Designing a minibinder against a Bacillales Hsp90 activator homologue

A phenylalanine stood out on the target, with side chains from both helices of the starting minibinder and its connecting loop gathered around it. The target was the Activator of Hsp90 ATPase homologue 1/2-like C-terminal domain-containing protein from Bacillales. Every structure and outcome here came from computation, and none was measured.

Target sequence: MEDISVYRYEDVIHAPIDLVFKYVDDDEKIKLWNTMLIENIYDNEENKPIPQPGTKFVTVQKLDKKIIKIDSELIEYEAPYKVVMHSHSKEGLSISRYLLSREHDGTRLIVEASLIPSSLFYKLTTKLLGWTAKFVFEEQYQNLKKYVENEADDD

Starting binder: QITEEEKEEELKEEERKIAMKAYLKGRKIVDKYDEEHEDDDDEELMAEFIEEMDEVMEEMMEEMEELRKKFKKQ

Modelled complex:
């Protein structure tokens, strides 16, 4: 079944690539801009293992007033350039891609969120809600940009 | 001081609030029909689902229009 694009963000963040990458890789930095993330729970004891493909975790999020838990897996990890994650739910397979590259005045960040729906119902759900997700996610990534650029300027 | 750029940012902020409200209303409708949709072949149920979602989208579009009118009057 084909992916459905849920959201795409692309901008140049005026900060070094390693700093931008920290804000998509480090849970404590992600919490600064991602207002829905409560925590990631890693199954192997020691809080957060060294990231590598196959690392599994449970993402705990707050959506409106509900706490939801999502089974997630790191699929690709090439610091500081690329992170790909899969998340599994009854809606289907969610795919999140973070792609970074150097620009002469900063770092280009591309974020791609997509869903491989598990049913026609969830395919319709995604299409009917898709445009509203644009507004929600855009604000989150504008916050990411603000936090990263402020840290880069403070030094 | 309030500039035109600050007014435009305020408009975008209000648009995001309207869109978030529509998203949350839509999620509630999805949850309602998720409990009932075990049979994807239920054409009548799916038609009702689509109608309810369309109403949310139409309401949101109306709210966006009203918001934009208010900012033009300023």
């Amino acid at each position: 079944m084909e992916d459905i694009s849920v959201y795409r963000y692309e901008d140049v963040i005026h900060a070094p690539i390693d700093l931008v990458f920290k804000y998509v890789d480090d849970d404590e930095k992600i919490k600064l801009w991602n207002t829905m993330l409560i925590e990631n729970i890693y199954d192997n004891e020691e809080n957060k293992p060294i990231p590598q493909p196959g690392t599994k975790f449970v993402t705990v999020q707050k959506l409106d007033k509900k706490i939801i838990k999502i089974d997630s897996e790191l699929i690709e990890y090439e610091a500081p350039y690329k992170v790909v994650m899969h998340s599994h739910s009854k809606e289907g397979l969610s795919i999140s891609r973070y792609l970074l590259s150097r620009e002469h005045d900063g770092t280009r960040l591309i974020v791609e969120a997509s869903l491989i729906p598990s049913s026609l119902f969830y395919k319709l759900t995604t299409k009917l809600l898709g445009w509203t997700a644009k507004f929600v996610f855009e604000e989150q990534y504008q916050n990411l940009k603000k936090y990263v650029e402020n840290e880069a300027d403070d030094d | 001081q309030i500039t035109e750029e600050e007014k435009e940012e305020e408009l975008k902020e209000e648009e995001r609030k309207i869109a978030m409200k529509a998203y949350l209303k839509g999620r509630k409708i999805v949850d309602k029909y998720d409990e009932e949709h075990e049979d994807d072949d239920d054409e009548e149920l799916m038609a009702e689902f689509i109608e309810e979602m369309d109403e949310v989208m139409e309401e949101m579009m109306e709210e966006m229009e009203e918001l934009r009118k208010k900012f033009k009057k300023q």

That phenylalanine, F121, belonged to a largely hydrophobic helical surface running through the target's L128, W131 and F135, flanked by K90 and E139. Each variant was made from the working design, the best binder so far, and its changes were kept only if predicted binding improved.

The first variant, R to A at position 16 with M to W at position 57, was predicted to be a weaker binder. R16 had rested against the target's E139, and M57 against its W131 and T132. No reliable pose emerged, and neither change could be blamed alone.

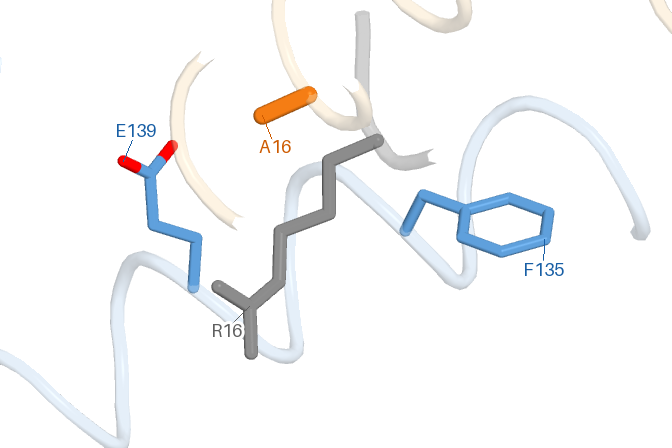
R to A at position 16, with the old side chain gray, the new one orange and target residues F135 and E139 blue. The close-ups each come from a single predicted structure, whose polar contacts are dashed; the text goes by what most predictions agree on, which may be fewer bonds.

Judged against the working design, D to N at position 34 diminished predicted binding. The aspartate had formed a salt bridge with the target's K90 and a hydrogen bond to Y122, while touching F121. The neutral amide may have disturbed that arrangement, but the complex was too uncertain to tell.

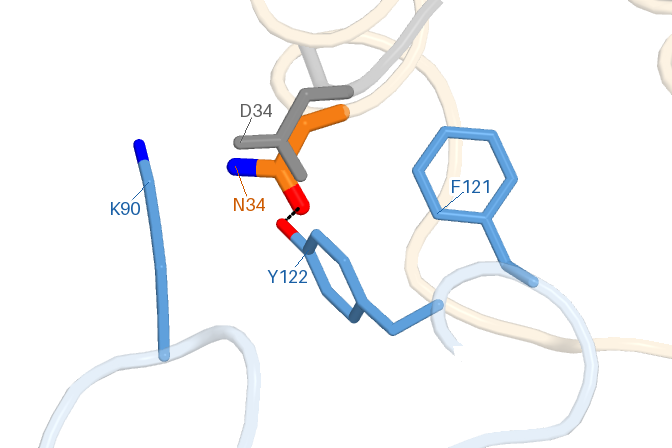
D to N at position 34, with target K90, F121 and Y122.

The variant with M to N at position 57 was probably a stronger binder than the working design. Methionine had lain against the target's W131 and T132, whereas asparagine hydrogen-bonded to W131 and the backbone of L128. A short amide apparently suited the polar groups within this greasy surface. This became the working design.

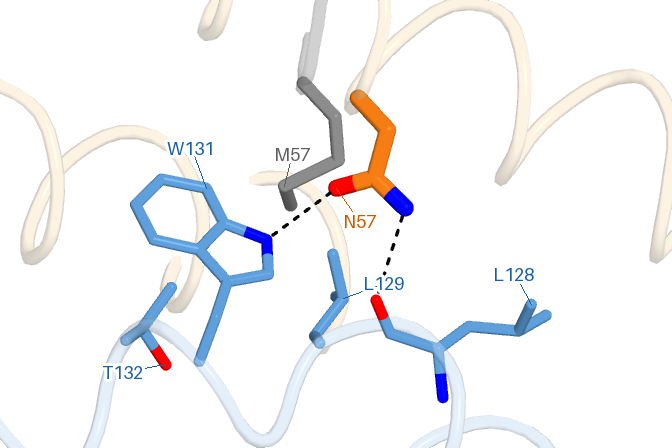
M to N at position 57, with target L128, L129, W131 and T132.

Following D to L at position 34, the binder was expected to bind about as strongly as before. In the new working design, D34 hydrogen-bonded to the target's S119 and touched Y122. Leucine leaned on both F121 and Y122, perhaps making up for the lost bond with hydrophobic contact.

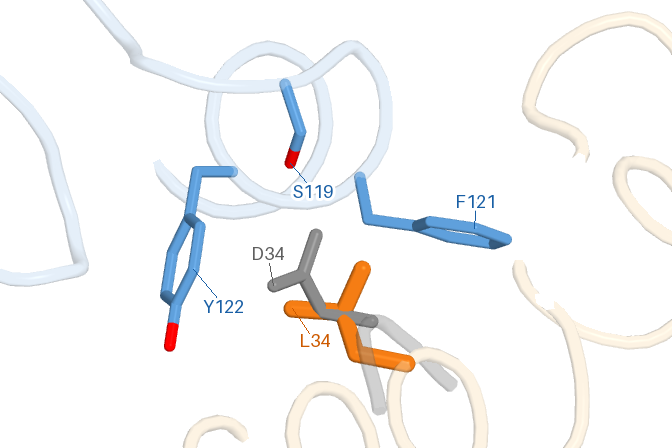
D to L at position 34, with target S119, F121 and Y122.

The binder with A to V at position 22 and F to Y at position 49 was predicted to bind far less avidly. Valine kept alanine's contact with the target's W131 and added T132. Tyrosine stayed against the target's F121 and L124 and added hydrogen bonds to T125 and the F121 backbone. Yet the binder's L24 lost the target's D64, and M60 lost W131, so the extra bulk may have spoiled the wider fit.

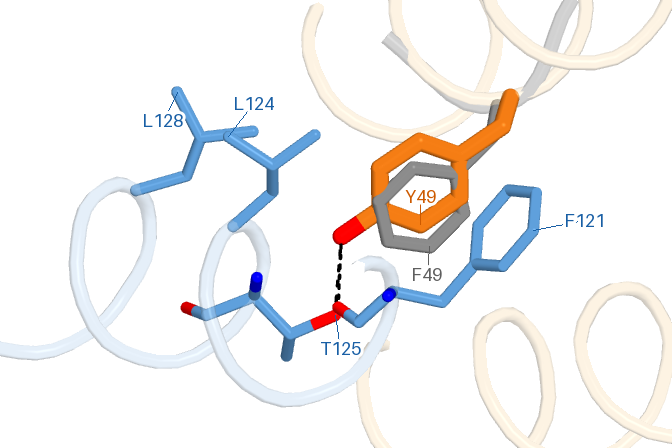
F to Y at position 49, with target F121, L124, T125 and L128.

With D to N at position 31, the modelled binder performed like the working design. Asparagine kept the hydrogen bond to the target's Y122 but gave up the salt bridge with K90, suggesting that this charge pair was dispensable.

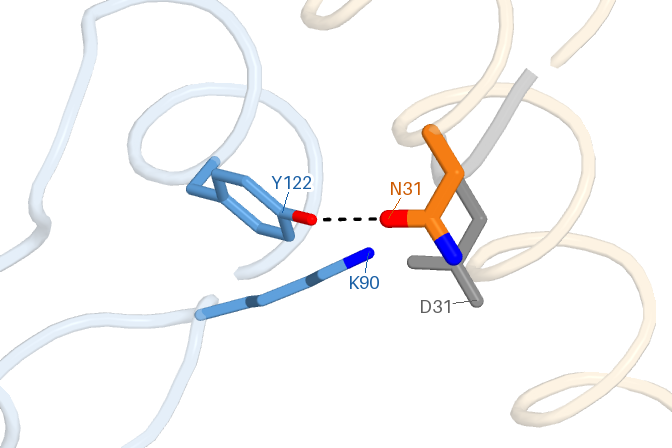
D to N at position 31, with target K90 and Y122.

R to M at position 16 with D to A at position 31 gave a binder predicted to be about equally effective. Methionine lay against the target's V136 and E139 without arginine's salt bridge, and alanine let go of K90 and Y122. New contacts from the binder's Y23 and R27 to the target's L129 may have compensated.

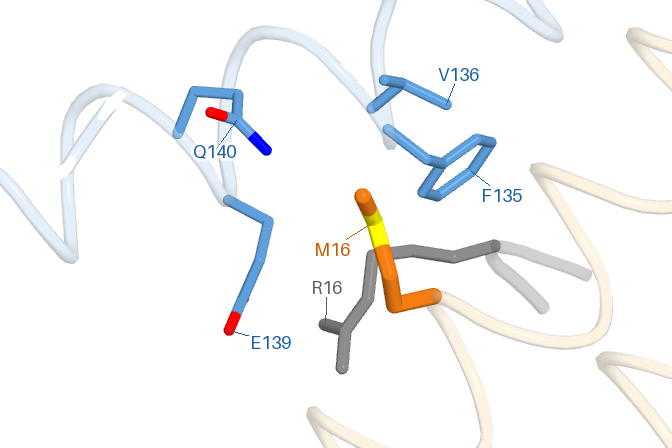
R to M at position 16, with target F135, V136, E139 and Q140.

G to M at position 26 with L to M at position 45 left computed binding essentially unchanged. Where glycine had grazed the target's L129, methionine settled against L129 and T132, while position 45 lost its faint contact with F121. Any gain may have been offset by losses elsewhere, including the salt bridge from the binder's R16 to the target's E139.

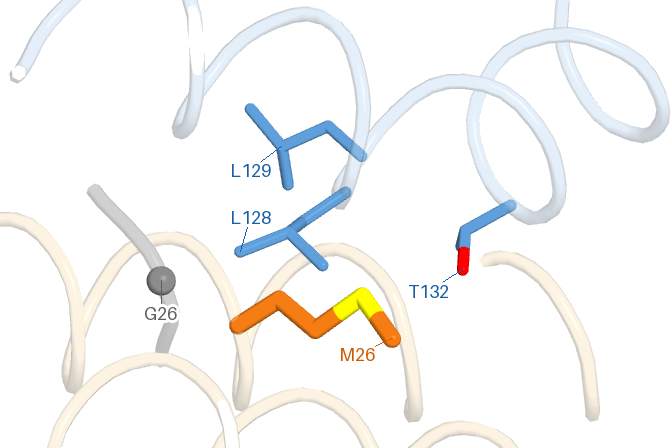
G to M at position 26, with target L128, L129 and T132.

Versus the working design, the variant with N to S at position 57 was probably the weaker binder. Serine still hydrogen-bonded to the target's W131 but seemed too short to reach the L128 backbone, which points to that backbone bond as part of asparagine's advantage.

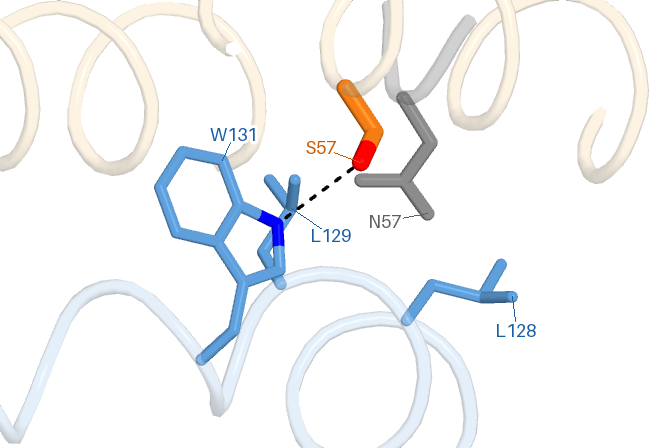
N to S at position 57, with target L128, L129 and W131.

After M to S at position 53, the binder was expected to bind far more weakly. Methionine had nestled among the target's T125, L128 and L129. A small polar serine presumably could not cover that patch, though the variant could not be placed confidently on the target.

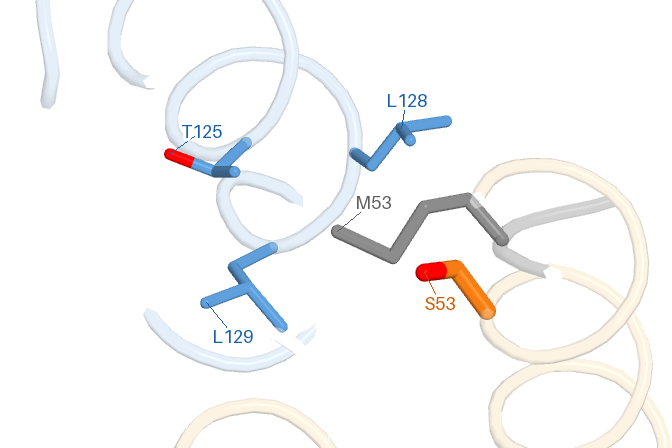
M to S at position 53, with target T125, L128 and L129.

The binder with R to K at position 16 was predicted to bind about as avidly as the working design. Lysine lost arginine's contact with the target's F135 but preserved the positive charge and the salt bridge with E139.

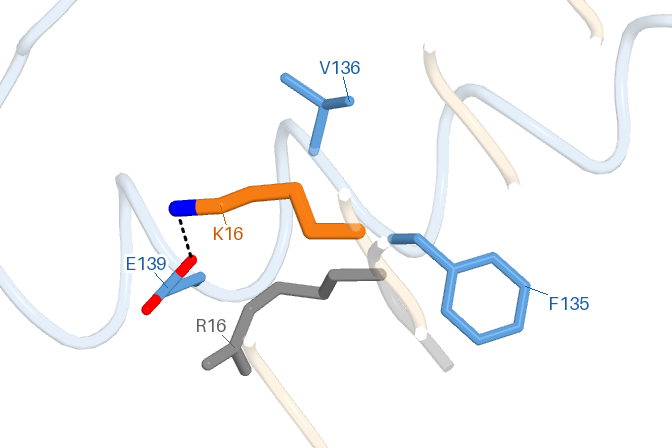
R to K at position 16, with target F135, V136 and E139.

With A to G at position 19, the modelled binder roughly matched the working design. Alanine's methyl group had sat against the target's T132 and F135, which glycine only brushed. The binder's Y23 picked up the target's L129, T132 and A133, possibly balancing the loss.

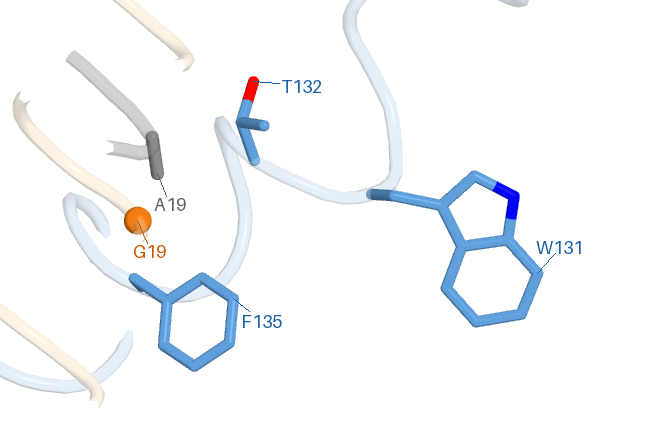
A to G at position 19, with target W131, T132 and F135.

Y to R at position 33 with F to Q at position 49 made a binder predicted to be weaker. Both new side chains still met the target's F121, but position 49 no longer reached L124. Flexible polar residues were probably poorer partners for this surface than aromatic rings, although the two effects were not separated.

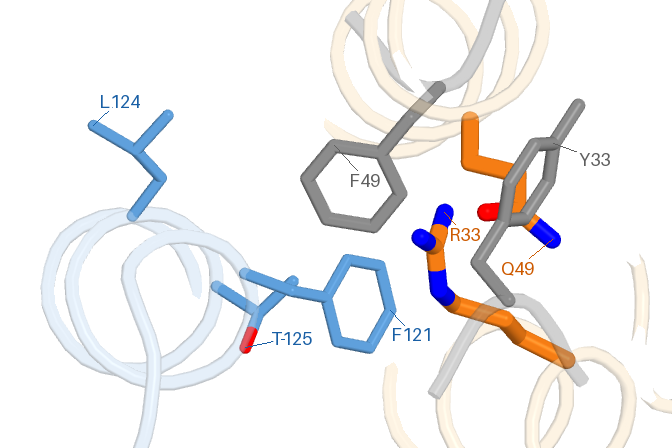
Y to R at position 33 and F to Q at position 49, with target F121, L124 and T125.

Judged against the working design, D to E at position 31 with M to L at position 53 improved predicted binding. Glutamate gave up aspartate's bonds to the target's K90 and Y122, only skimming the latter. Leucine retained the target's T125 and L128 but not L129. These contacts do not explain the gain, and neither change was tried alone. Both entered the working design.

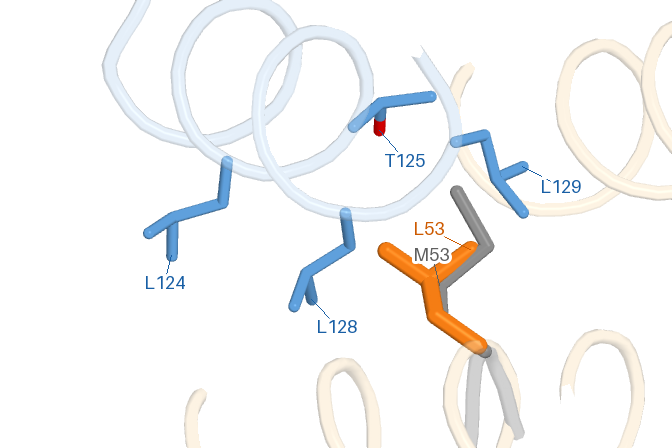
M to L at position 53, with target L124, T125, L128 and L129.

The variant with L to A at position 67 was predicted to be about as good a binder. Neither side chain made lasting contact with the target, consistent with a position outside the interface.

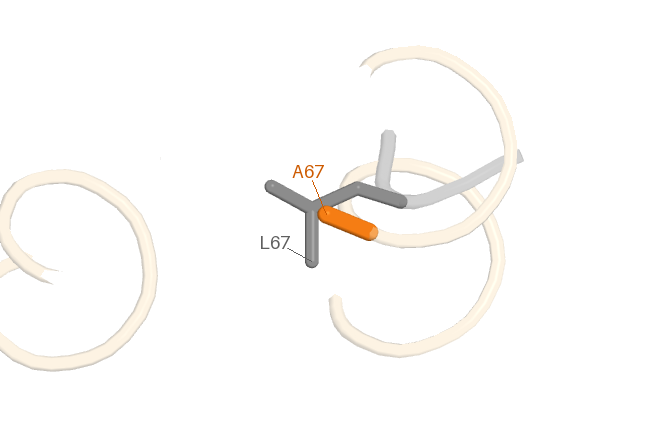
L to A at position 67, with no target residue near enough to draw.

Following V to A at position 30, the binder was expected to bind more strongly. Valine had touched the target's F121, Y122 and T125, and alanine kept only the aromatic pair. Meanwhile the binder's E31 gained a salt bridge with the target's K90, H37 reached F121, and I50 reached L128. The smaller side chain may have let its neighbours settle closer. The change was kept.

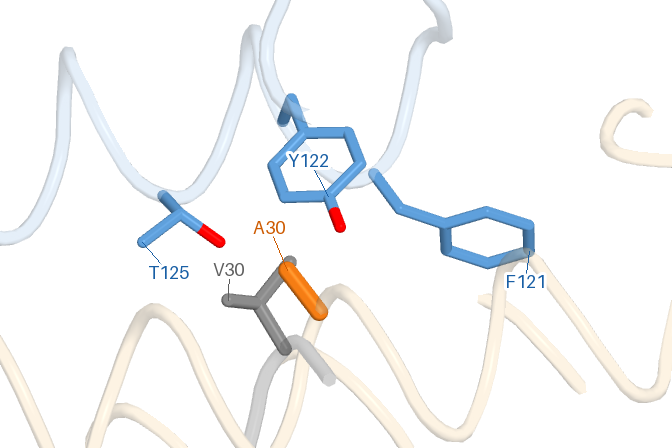
V to A at position 30, with target F121, Y122 and T125.

The binder with A to I at position 30 was predicted to bind far less avidly. Isoleucine regained the target's T125, but the pose shifted, and the binder's R16, A19 and A22 lost the target's V136, T132 and W131, respectively. A bulky branched residue here seemed to wedge the first helix out of place.

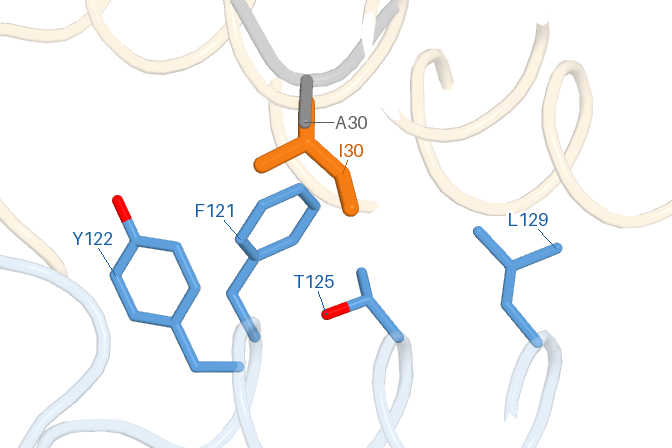
A to I at position 30, the old binder laid onto the new pose, with target F121, Y122, T125 and L129.

The best design carried V to A at position 30, D to E at position 31, M to L at position 53 and M to N at position 57. Its interface was confidently modelled, and its predicted binding was far better than at the start.

Final binder: QITEEEKEEELKEEERKIAMKAYLKGRKIAEKYDEEHEDDDDEELMAEFIEELDEVNEEMMEEMEELRKKFKKQ

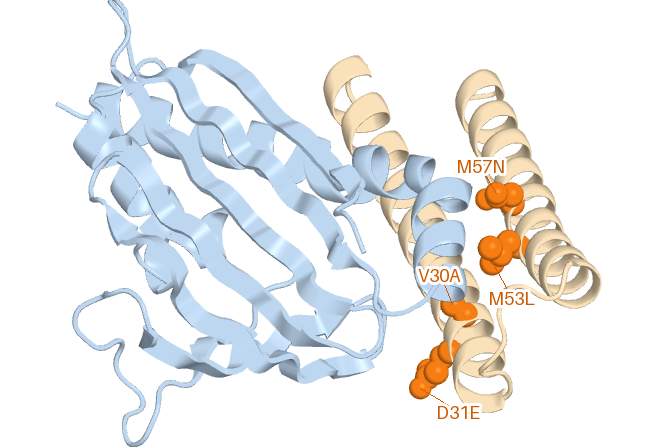
The final complex, with the target pale blue, the binder pale orange and side chains that differ from the start as orange spheres.

The predictions favored a binder that covered the target's hydrophobic ridge without crowding it. Around the target's F121 and Y122, that meant a small alanine at binder position 30, with aromatic Y33 and F49 alongside. Position 53 called for a hydrophobic side chain such as leucine against the target's T125 and L128. Position 57 did best with asparagine, bonding to both the target's W131 and its L128 backbone, while the binder's A22, M60, M61 and M64 surrounded that tryptophan.

The charged edges were more forgiving. The binder's R16 and E31 paired with the target's E139 and K90, but earlier variants lost salt bridges at these positions without a clear predicted cost. The predictions argued against isoleucine at 30, serine at 53 or 57 and, in the starting design, asparagine at 34. They also disfavored, as pairs, alanine at 16 with tryptophan at 57, extra bulk at 22 and 49, and polar replacements for the rings at 33 and 49.